A tryptophan lies among the loops of the binding site on peptide methionine sulfoxide reductase MsrB, with phenylalanines and several arginines for company. MsrB, an enzyme that repairs oxidized methionine, is the target here for a 78-residue minibinder.

Target sequence: MAPKIQKTEAEWKQQLTDEQFRITRKKGTERAFTGAYHDNKAPGTYRCVCCGTPLFSAETKYESGTGWPSFWAPLSESAIRYESDNSFFMRRVEVLCAACDAHLGHVFEDGPRPTGQRYCLNSAALTFEPVAE

Starting binder: QKPLDEPQQKYINFLKKLIKEAKKLPTKKERIKAFNNILMKMGEYLPSELELPEEDYEVTEKAIDKLRKEVERELAKQ

Predicted structure:
């Protein structure tokens, strides 16, 4: 198990763009259809923008139509953790990077088989590593 | 009123497509589930959730509200 990564907000601000910081450290959400990865179909691995932990594979990515990158499963359950989020008259489940607590987005139960889950994530919380050549 | 920008219009069009598809589902149970899922997706695009500028709040809320009322009418028909 990799050690927990902890930094101050000032340290994260130095490392991240303003948008990355707003999303990952302040739990913001990017606008649908504006992020880098909502329509990315290349094979590869999506990593946490803050700490580099591999989180999702392109193999579980699918077109949800929502305008946010969507996955039906993480690379492993140990890569992410969950918290309850109760806002706007509904209960949601927040998805975080387990290593550094970066806010990634939310998970919903309206996803495709085999899991029925939709991990709805912010592109700005991720970097993409294409398949190695 | 300020028009929707392109990303906002794309999301509105996505919701319209989901409503059209939900109406065509064969059973009452499937239609109700689909419409409730559409209502949940509308919550993902609320202006306060996205931290939109205040000048965009009214036009975005109005567009979503129109579709929400349509879904509520469809649910009432079930």
């Amino acid at each position: 198990m990799a050690p927990k990564i902890q930094k101050t907000e000032a340290e994260w601000k130095q490392q991240l763009t303003d948008e990355q910081f707003r999303i990952t450290r302040k739990k913001g959400t990017e606008r649908a259809f504006t992020g880098a990865y909502h329509d990315n179909k290349a094979p590869g691995t999506y990593r946490c923008v803050c700490c580099g932990t591999p989180l999702f594979s392109a193999e579980t990515k699918y077109e949800s139509g929502t305008g946010w990158p969507s996955f039906w499963a993480p690379l492993s359950e140990s890569a992410i953790r969950y918290e309850s989020d109760n806002s706007f008259f509904m209960r949601r489940v927040e998805v975080l990077c387990a290593a550094c607590d970066a806010h990634l987005g939310h998970v919903f139960e309206d996803g495709p088989r085999p899991t029925g889950q939709r991990y709805c994530l912010n592109s700005a919380a991720l970097t993409f590593e294409p398949v190695a050549e | 009123q300020k028009p929707l920008d392109e990303p906002q219009q794309k999301y509105i069009n996505f919701l319209k497509k989901l409503i059209k598809e939900a109406k065509k589902l064969p059973t009452k149970k499937e239609r109700i589930k689909a419409f409730n899922n559409i209502l949940m997706k509308m919550g993902e695009y609320l202006p306060s959730e996205l931290e939109l500028p205040e000048e965009d709040y009214e036009v975005t809320e109005k567009a979503i509200d129109k579709l929400r009322k349509e879904v509520e009418r469809e649910l009432a028909k079930q």

Every structure and every verdict on binding below comes from computation, not experiment. Each mutant is made from the incumbent, the best design so far, and compared with it. All substitutions are in the binder, which initially meets the target through its first two helices and adjoining loops.

## Mutant 1: Y11K, E49V, E51D

Problem: How does the design fare with Y11K, E49V and E51D together?

Solution: It is inferior by the score, and the starting design stays. Originally, binder Tyr11 rests against target Phe33 and Trp68, binder Glu49 grazes target Thr29, and binder Glu51 forms a salt bridge with target Arg22. The mutant cannot be placed reliably. Losing an aromatic ring or shortening an acid could matter, but neither is tested alone.

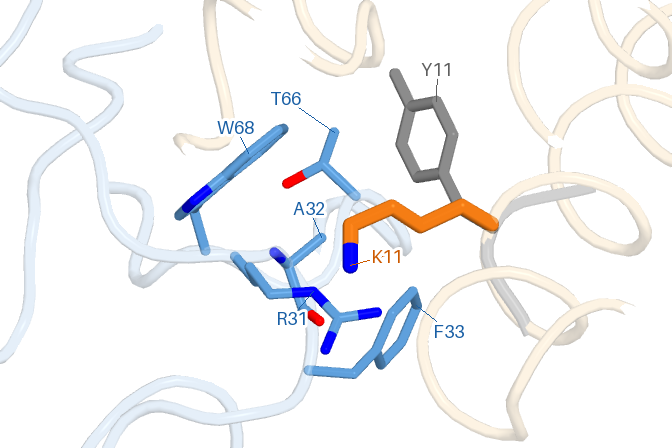
Y11K laid onto the earlier pose near target Phe33 and Trp68, with the old side chain gray, the new one orange and target residues blue. These views use one predicted model apiece and draw its polar contacts as dashes; some don't hold up in repeat predictions, and the text doesn't count them.

## Mutant 2: D5E

Problem: What follows from D5E, in the loop before helix 1?

Solution: Predicted affinity falls sharply. Binder Asp5 pairs with target Arg31, whereas the Glu5 mutant has no dependable pose. The charge is unchanged, so the extra length may be at fault, though the contacts cannot show why.

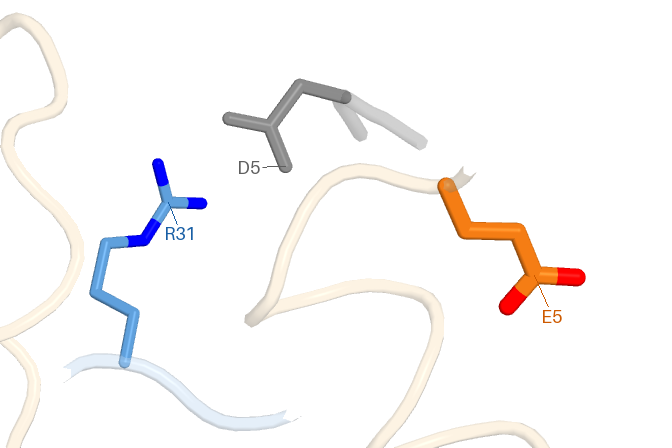
D5E laid onto the earlier pose beside target Arg31.

## Mutant 3: E44P

Problem: What does E44P do in helix 2?

Solution: The modelled interface improves greatly, and this mutant becomes the incumbent. Binder Pro44 keeps the glutamate's contact with target Trp68 and Phe108 but gives up its salt bridge to target Arg118. The pose shifts: binder Met40 meets target Glu109, and the backbones of binder Met40 and Gly43 hydrogen-bond to target Arg118 and Arg92, respectively. The gain may owe more to this repositioning than to proline's own contacts.

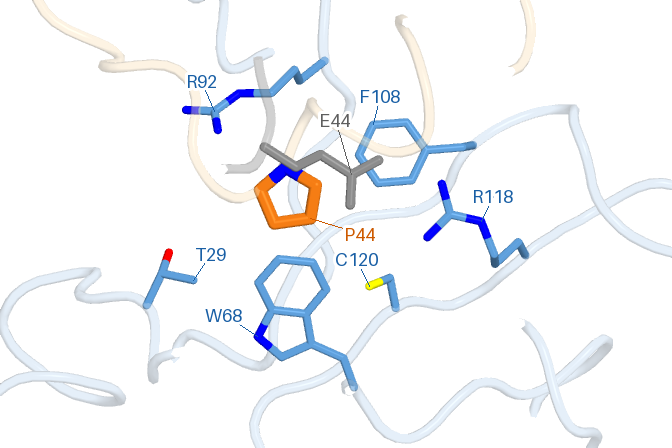
E44P with target Trp68, Arg92, Phe108 and Arg118.

## Mutant 4: K41R, Y45F, L50I

Problem: How do K41R, Y45F and L50I affect helix 2?

Solution: The mutant comes out far behind in the prediction, with its placement uncertain. In the incumbent, binder Lys41 pairs with target Asp110, and binder Leu50 only brushes target Phe88. Binder Tyr45 touches target Ala32 and Trp68 and hydrogen-bonds to the Ala32 backbone. Phenylalanine lacks tyrosine's hydroxyl and arginine is bulkier than lysine, but the blame cannot be divided.

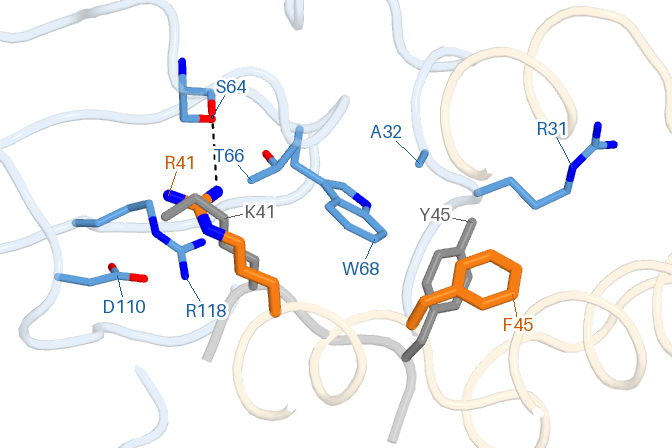
K41R and Y45F with target Ala32, Trp68, Asp110 and Arg118.

## Mutant 5: G43Y

Problem: What happens with G43Y, next to the proline?

Solution: The calculation strongly disfavors it. Binder Tyr43 lies against target Met90 in place of glycine's backbone hydrogen bond to target Arg92. The pose moves, and although binder Glu51 pairs with target Arg22, the hydrogen bonds from binder Met40 and Tyr45 vanish, as does binder Pro44's contact with target Phe108. The ring probably prevents the helix from approaching as before.

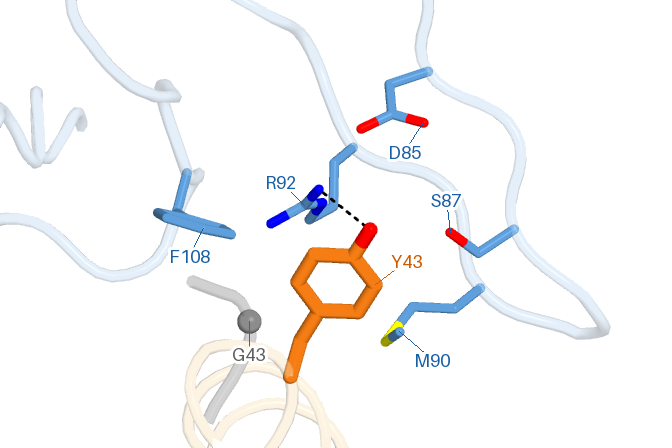
G43Y with target Met90, Arg92 and Phe108.

## Mutant 6: K41G

Problem: How does K41G compare with the incumbent?

Solution: Predicted affinity falls steeply, and no trustworthy pose emerges. Binder Lys41 lies along target Thr66 and bridges to target Asp110, despite the like charge of target Arg118 nearby. Glycine can supply neither contact and also tends to loosen a helix, so both effects may contribute.

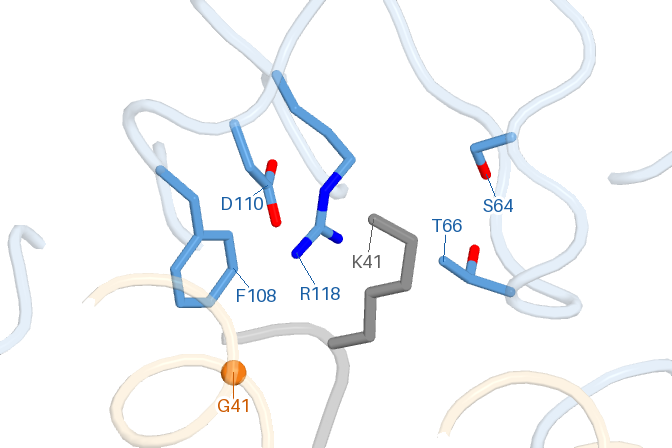
K41G with target Thr66, Asp110 and Arg118.

## Mutant 7: Y11K, L39F, Y45S

Problem: What is the joint effect of Y11K, L39F and Y45S?

Solution: The mutant is far inferior by the score, and its position is unresolved. In the incumbent, binder Tyr11 and Tyr45 both touch target Ala32 and Trp68, with Tyr11 also reaching target Phe33 and Thr66. Binder Leu39 scarcely meets target Met90. Removing both rings plausibly strips the cover from this nonpolar patch, though L39F may contribute.

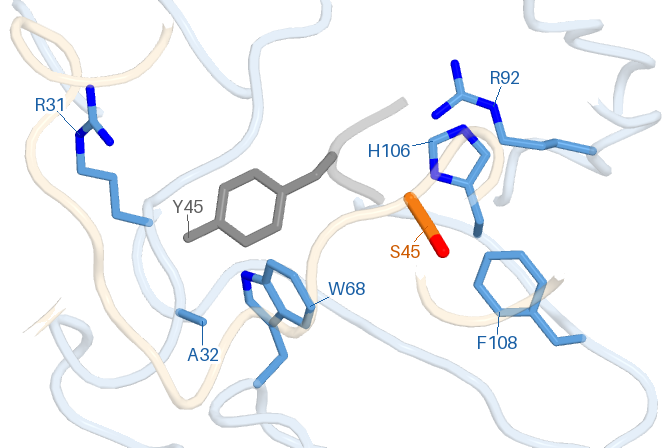
Y45S laid onto the earlier pose near target Ala32 and Trp68.

## Mutant 8: P44E, P47E, L52E

Problem: Where do P44E, P47E and L52E leave the design?

Solution: The mutant comes out ahead in the prediction, and all three substitutions are carried forward. Binder Glu44 stays against target Trp68 and Phe108 and recovers the bridge to target Arg118. Binder Glu47 trades proline's contacts with target Phe88 and Phe89 for a hydrogen bond to target Ser87 and a bridge to target Arg92. Binder Glu52 pairs with target Arg31, where leucine had no steady partner.

Binder Glu49 also pairs with that arginine and binder Ser48 meets target Thr29 and Trp68, while binder Tyr11 leaves target Ala32 and Trp68. Matching acids to arginines is a plausible reason for the gain. Since proline earlier outperformed glutamate at position 44, the preference there may depend on the surrounding residues.

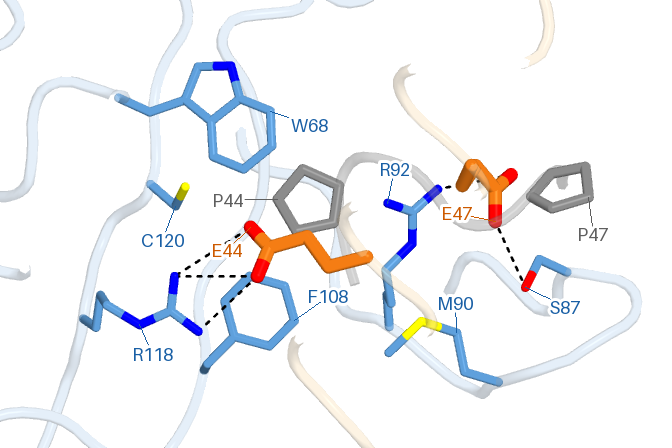
P44E and P47E with target Trp68, Ser87, Arg92 and Arg118.

## Mutant 9: Y11E, E44I, E51I

Problem: What comes of combining Y11E, E44I and E51I?

Solution: The modelled interface deteriorates badly. Binder Glu11 touches target Ala32 and Phe33, where tyrosine touched Phe33 and Thr66. Binder Ile44 still meets target Trp68 and Phe108, and binder Ile51 still meets target Arg22, but the bridges to target Arg118 and Arg22 are gone. Lost charge pairing and an acid on a nonpolar patch are both possible causes.

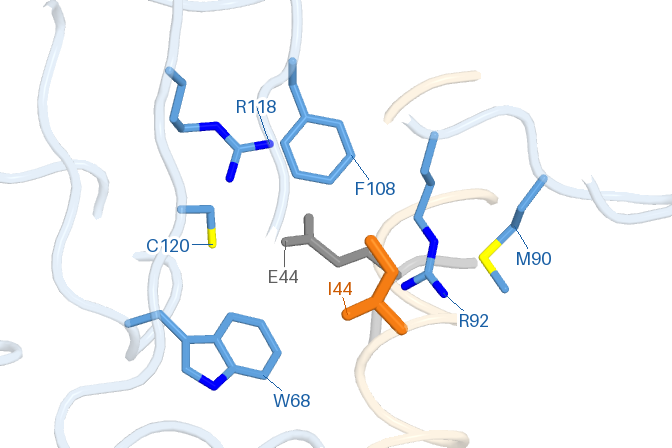
E44I with target Trp68, Phe108 and Arg118.

## Mutant 10: Y45R

Problem: What does Y45R do on its own?

Solution: Predicted affinity falls a long way. Binder Tyr45 rests on target Ala32, whereas binder Arg45 loses that contact and brings a positive charge near target Arg31. Repulsion probably compounds the loss of the ring.

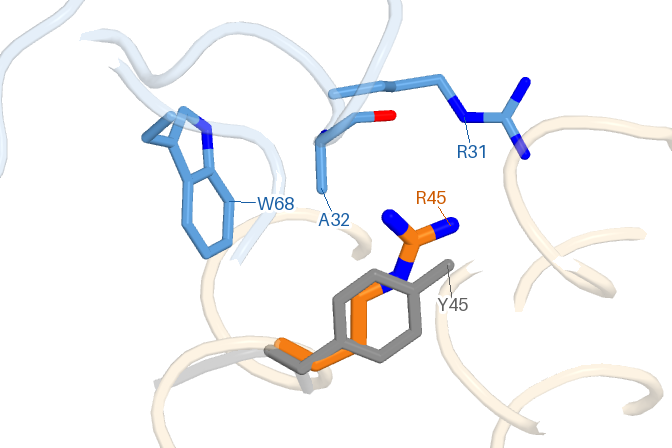
Y45R with target Arg31, Ala32 and Trp68.

## Mutant 11: K10L

Problem: How does helix 1 respond to K10L?

Solution: The score is essentially level, so the incumbent stays. Lysine and leucine at binder position 10 both lean on target Phe33, suggesting that the contact uses the hydrocarbon part of the side chain and not its charge.

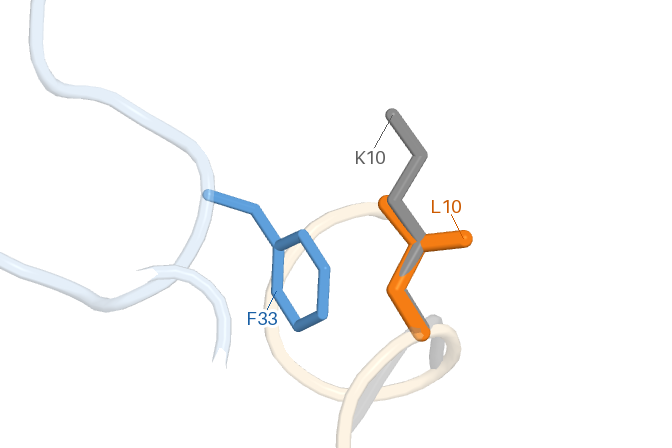
K10L beside target Phe33.

## Mutant 12: E49F

Problem: What is the result of E49F?

Solution: Predicted affinity is about unchanged, and the substitution is not kept. Binder Phe49 lies against target Arg31 in place of a salt bridge, and binder Glu52 loses its bridge there too. Meanwhile binder Tyr11 regains target Ala32 and Trp68. The new packing may offset the lost pairing.

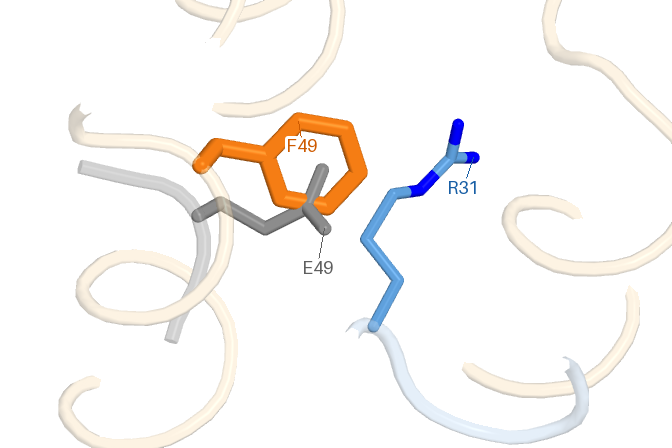
E49F beside target Arg31.

## Mutant 13: F14I, E51K, E52L

Problem: How does a mutant with F14I, E51K and E52L perform?

Solution: It is heavily disfavored by the calculation. Binder Ile14 meets target Phe33 instead of the Gly65 and Thr66 that phenylalanine covered. Binder Lys51 finds a bridge to target Glu19 but sits near the like charge of its former partner, target Arg22. Binder Leu52 touches target Arg31 without pairing with it. Any of these changes could contribute.

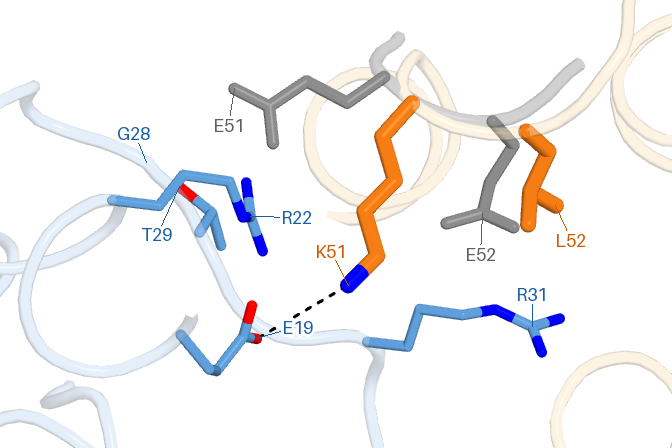
E51K and E52L with target Glu19, Arg22 and Arg31.

## Mutant 14: F14H

Problem: What does F14H change?

Solution: The modelled interface deteriorates. Binder His14 retains contact with target Gly65 and Thr66 and even adds a hydrogen bond to the Gly65 backbone. This flat stretch of loop seems to prefer the larger, less polar phenyl ring, perhaps because histidine is costlier to remove from water.

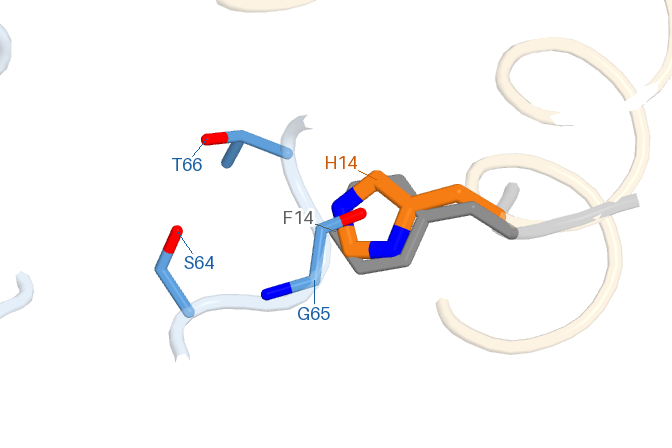
F14H with target Ser64, Gly65 and Thr66.

## Mutant 15: D5W, F14Q, E51W

Problem: What do D5W, F14Q and E51W bring together?

Solution: The mutant comes out behind in the prediction. Binder Trp5 and Trp51 lie against target Arg31 and Arg22, respectively, replacing salt bridges. Binder Gln14 keeps target Gly65 but loses Thr66, and binder Glu44 switches from target Arg118 to Arg92. The result fits a preference for phenylalanine at position 14 without isolating it.

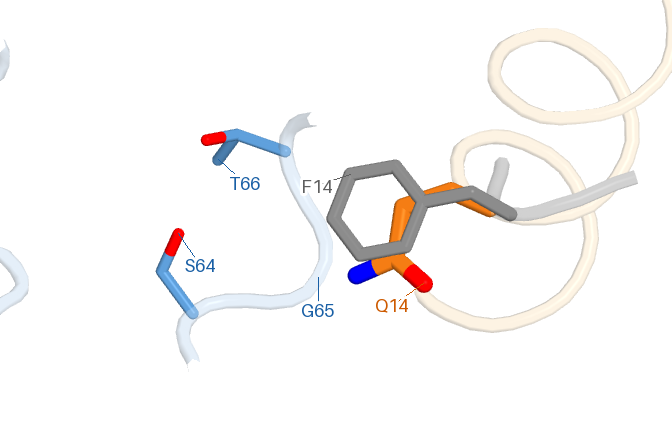
F14Q with target Ser64, Gly65 and Thr66.

## Mutant 16: E52S

Problem: What effect does E52S have in the loop after helix 2?

Solution: The prediction is close to a tie, and the incumbent remains. Binder Ser52 only skims target Arg31, giving up glutamate's salt bridge, and binder Glu51 loses target Arg22. Binder Tyr11 adds contact with target Ala32 and Trp68. These bridges appear dispensable here, possibly because other acids still attend Arg31.

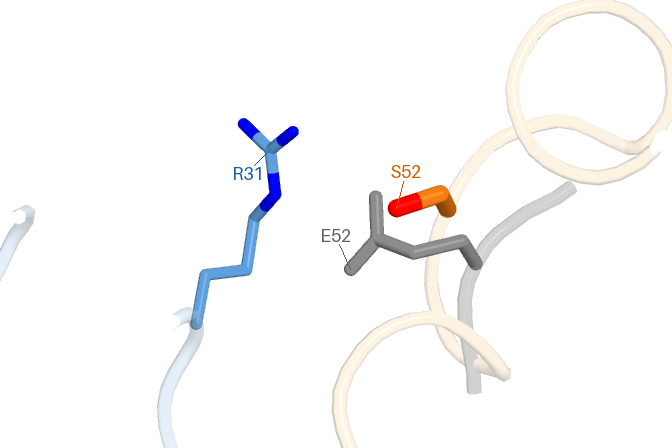
E52S beside target Arg31.

## Mutant 17: Q8L, Y45H, E47G

Problem: How do Q8L, Y45H and E47G fare as a set?

Solution: The mutant is markedly inferior by the score. Binder position 8 hardly reaches target Arg31 with either side chain. Binder His45 only grazes target Ala32, where tyrosine sat firmly, and binder Gly47 forfeits the bonds to target Ser87 and Arg92. Binder Glu52 also loses its bridge. The helix 2 substitutions are the likelier causes, though neither is isolated.

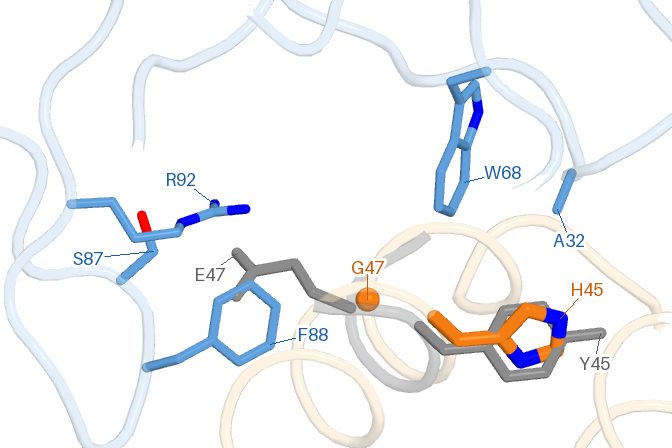
E47G and Y45H with target Ala32, Trp68, Ser87 and Arg92.

## What the target wants

The best design is mutant 8, which is far superior to the start by the score and has a confidently predicted interface. With position 44 back at glutamate, its net substitutions are P47E and L52E.

Final binder: QKPLDEPQQKYINFLKKLIKEAKKLPTKKERIKAFNNILMKMGEYLESELEEPEEDYEVTEKAIDKLRKEVERELAKQ

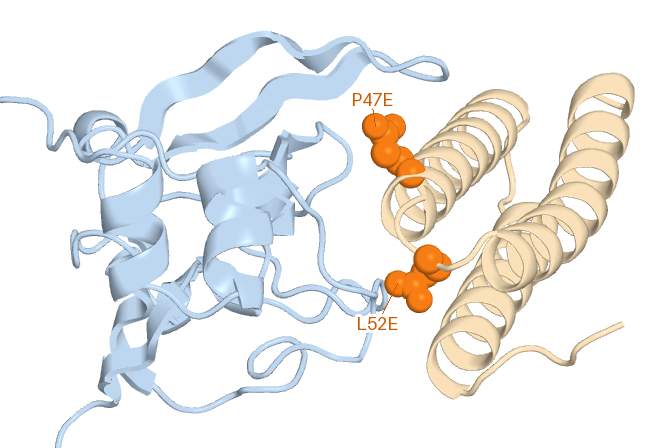
The final complex, with the target pale blue, the binder pale orange and side chains that differ from the start as orange spheres.

The predictions favor aromatic side chains over the target's loops: binder Phe14 on target Gly65 and Thr66, binder Tyr45 on target Ala32 and, on evidence from combined substitutions only, binder Tyr11 on target Phe33. They also favor charges matched to the target: binder Asp5 at Arg31, binder Lys41 at Asp110 and, as part of a set, binder Glu44 and Glu47 at Arg118 and Arg92. Position 44 touches target Trp68 and Phe108, and either proline or glutamate can serve, depending on context. Binder positions 10, 49 and 52 tolerate the single substitutions tried.

The calculations argue against lengthening binder Asp5, removing the side chain of binder Lys41, putting a polar residue at position 14 and, at least in the Pro44 design, putting a bulky ring at position 43. They also disfavor new positive charge beside the target's arginines, most clearly at binder position 45.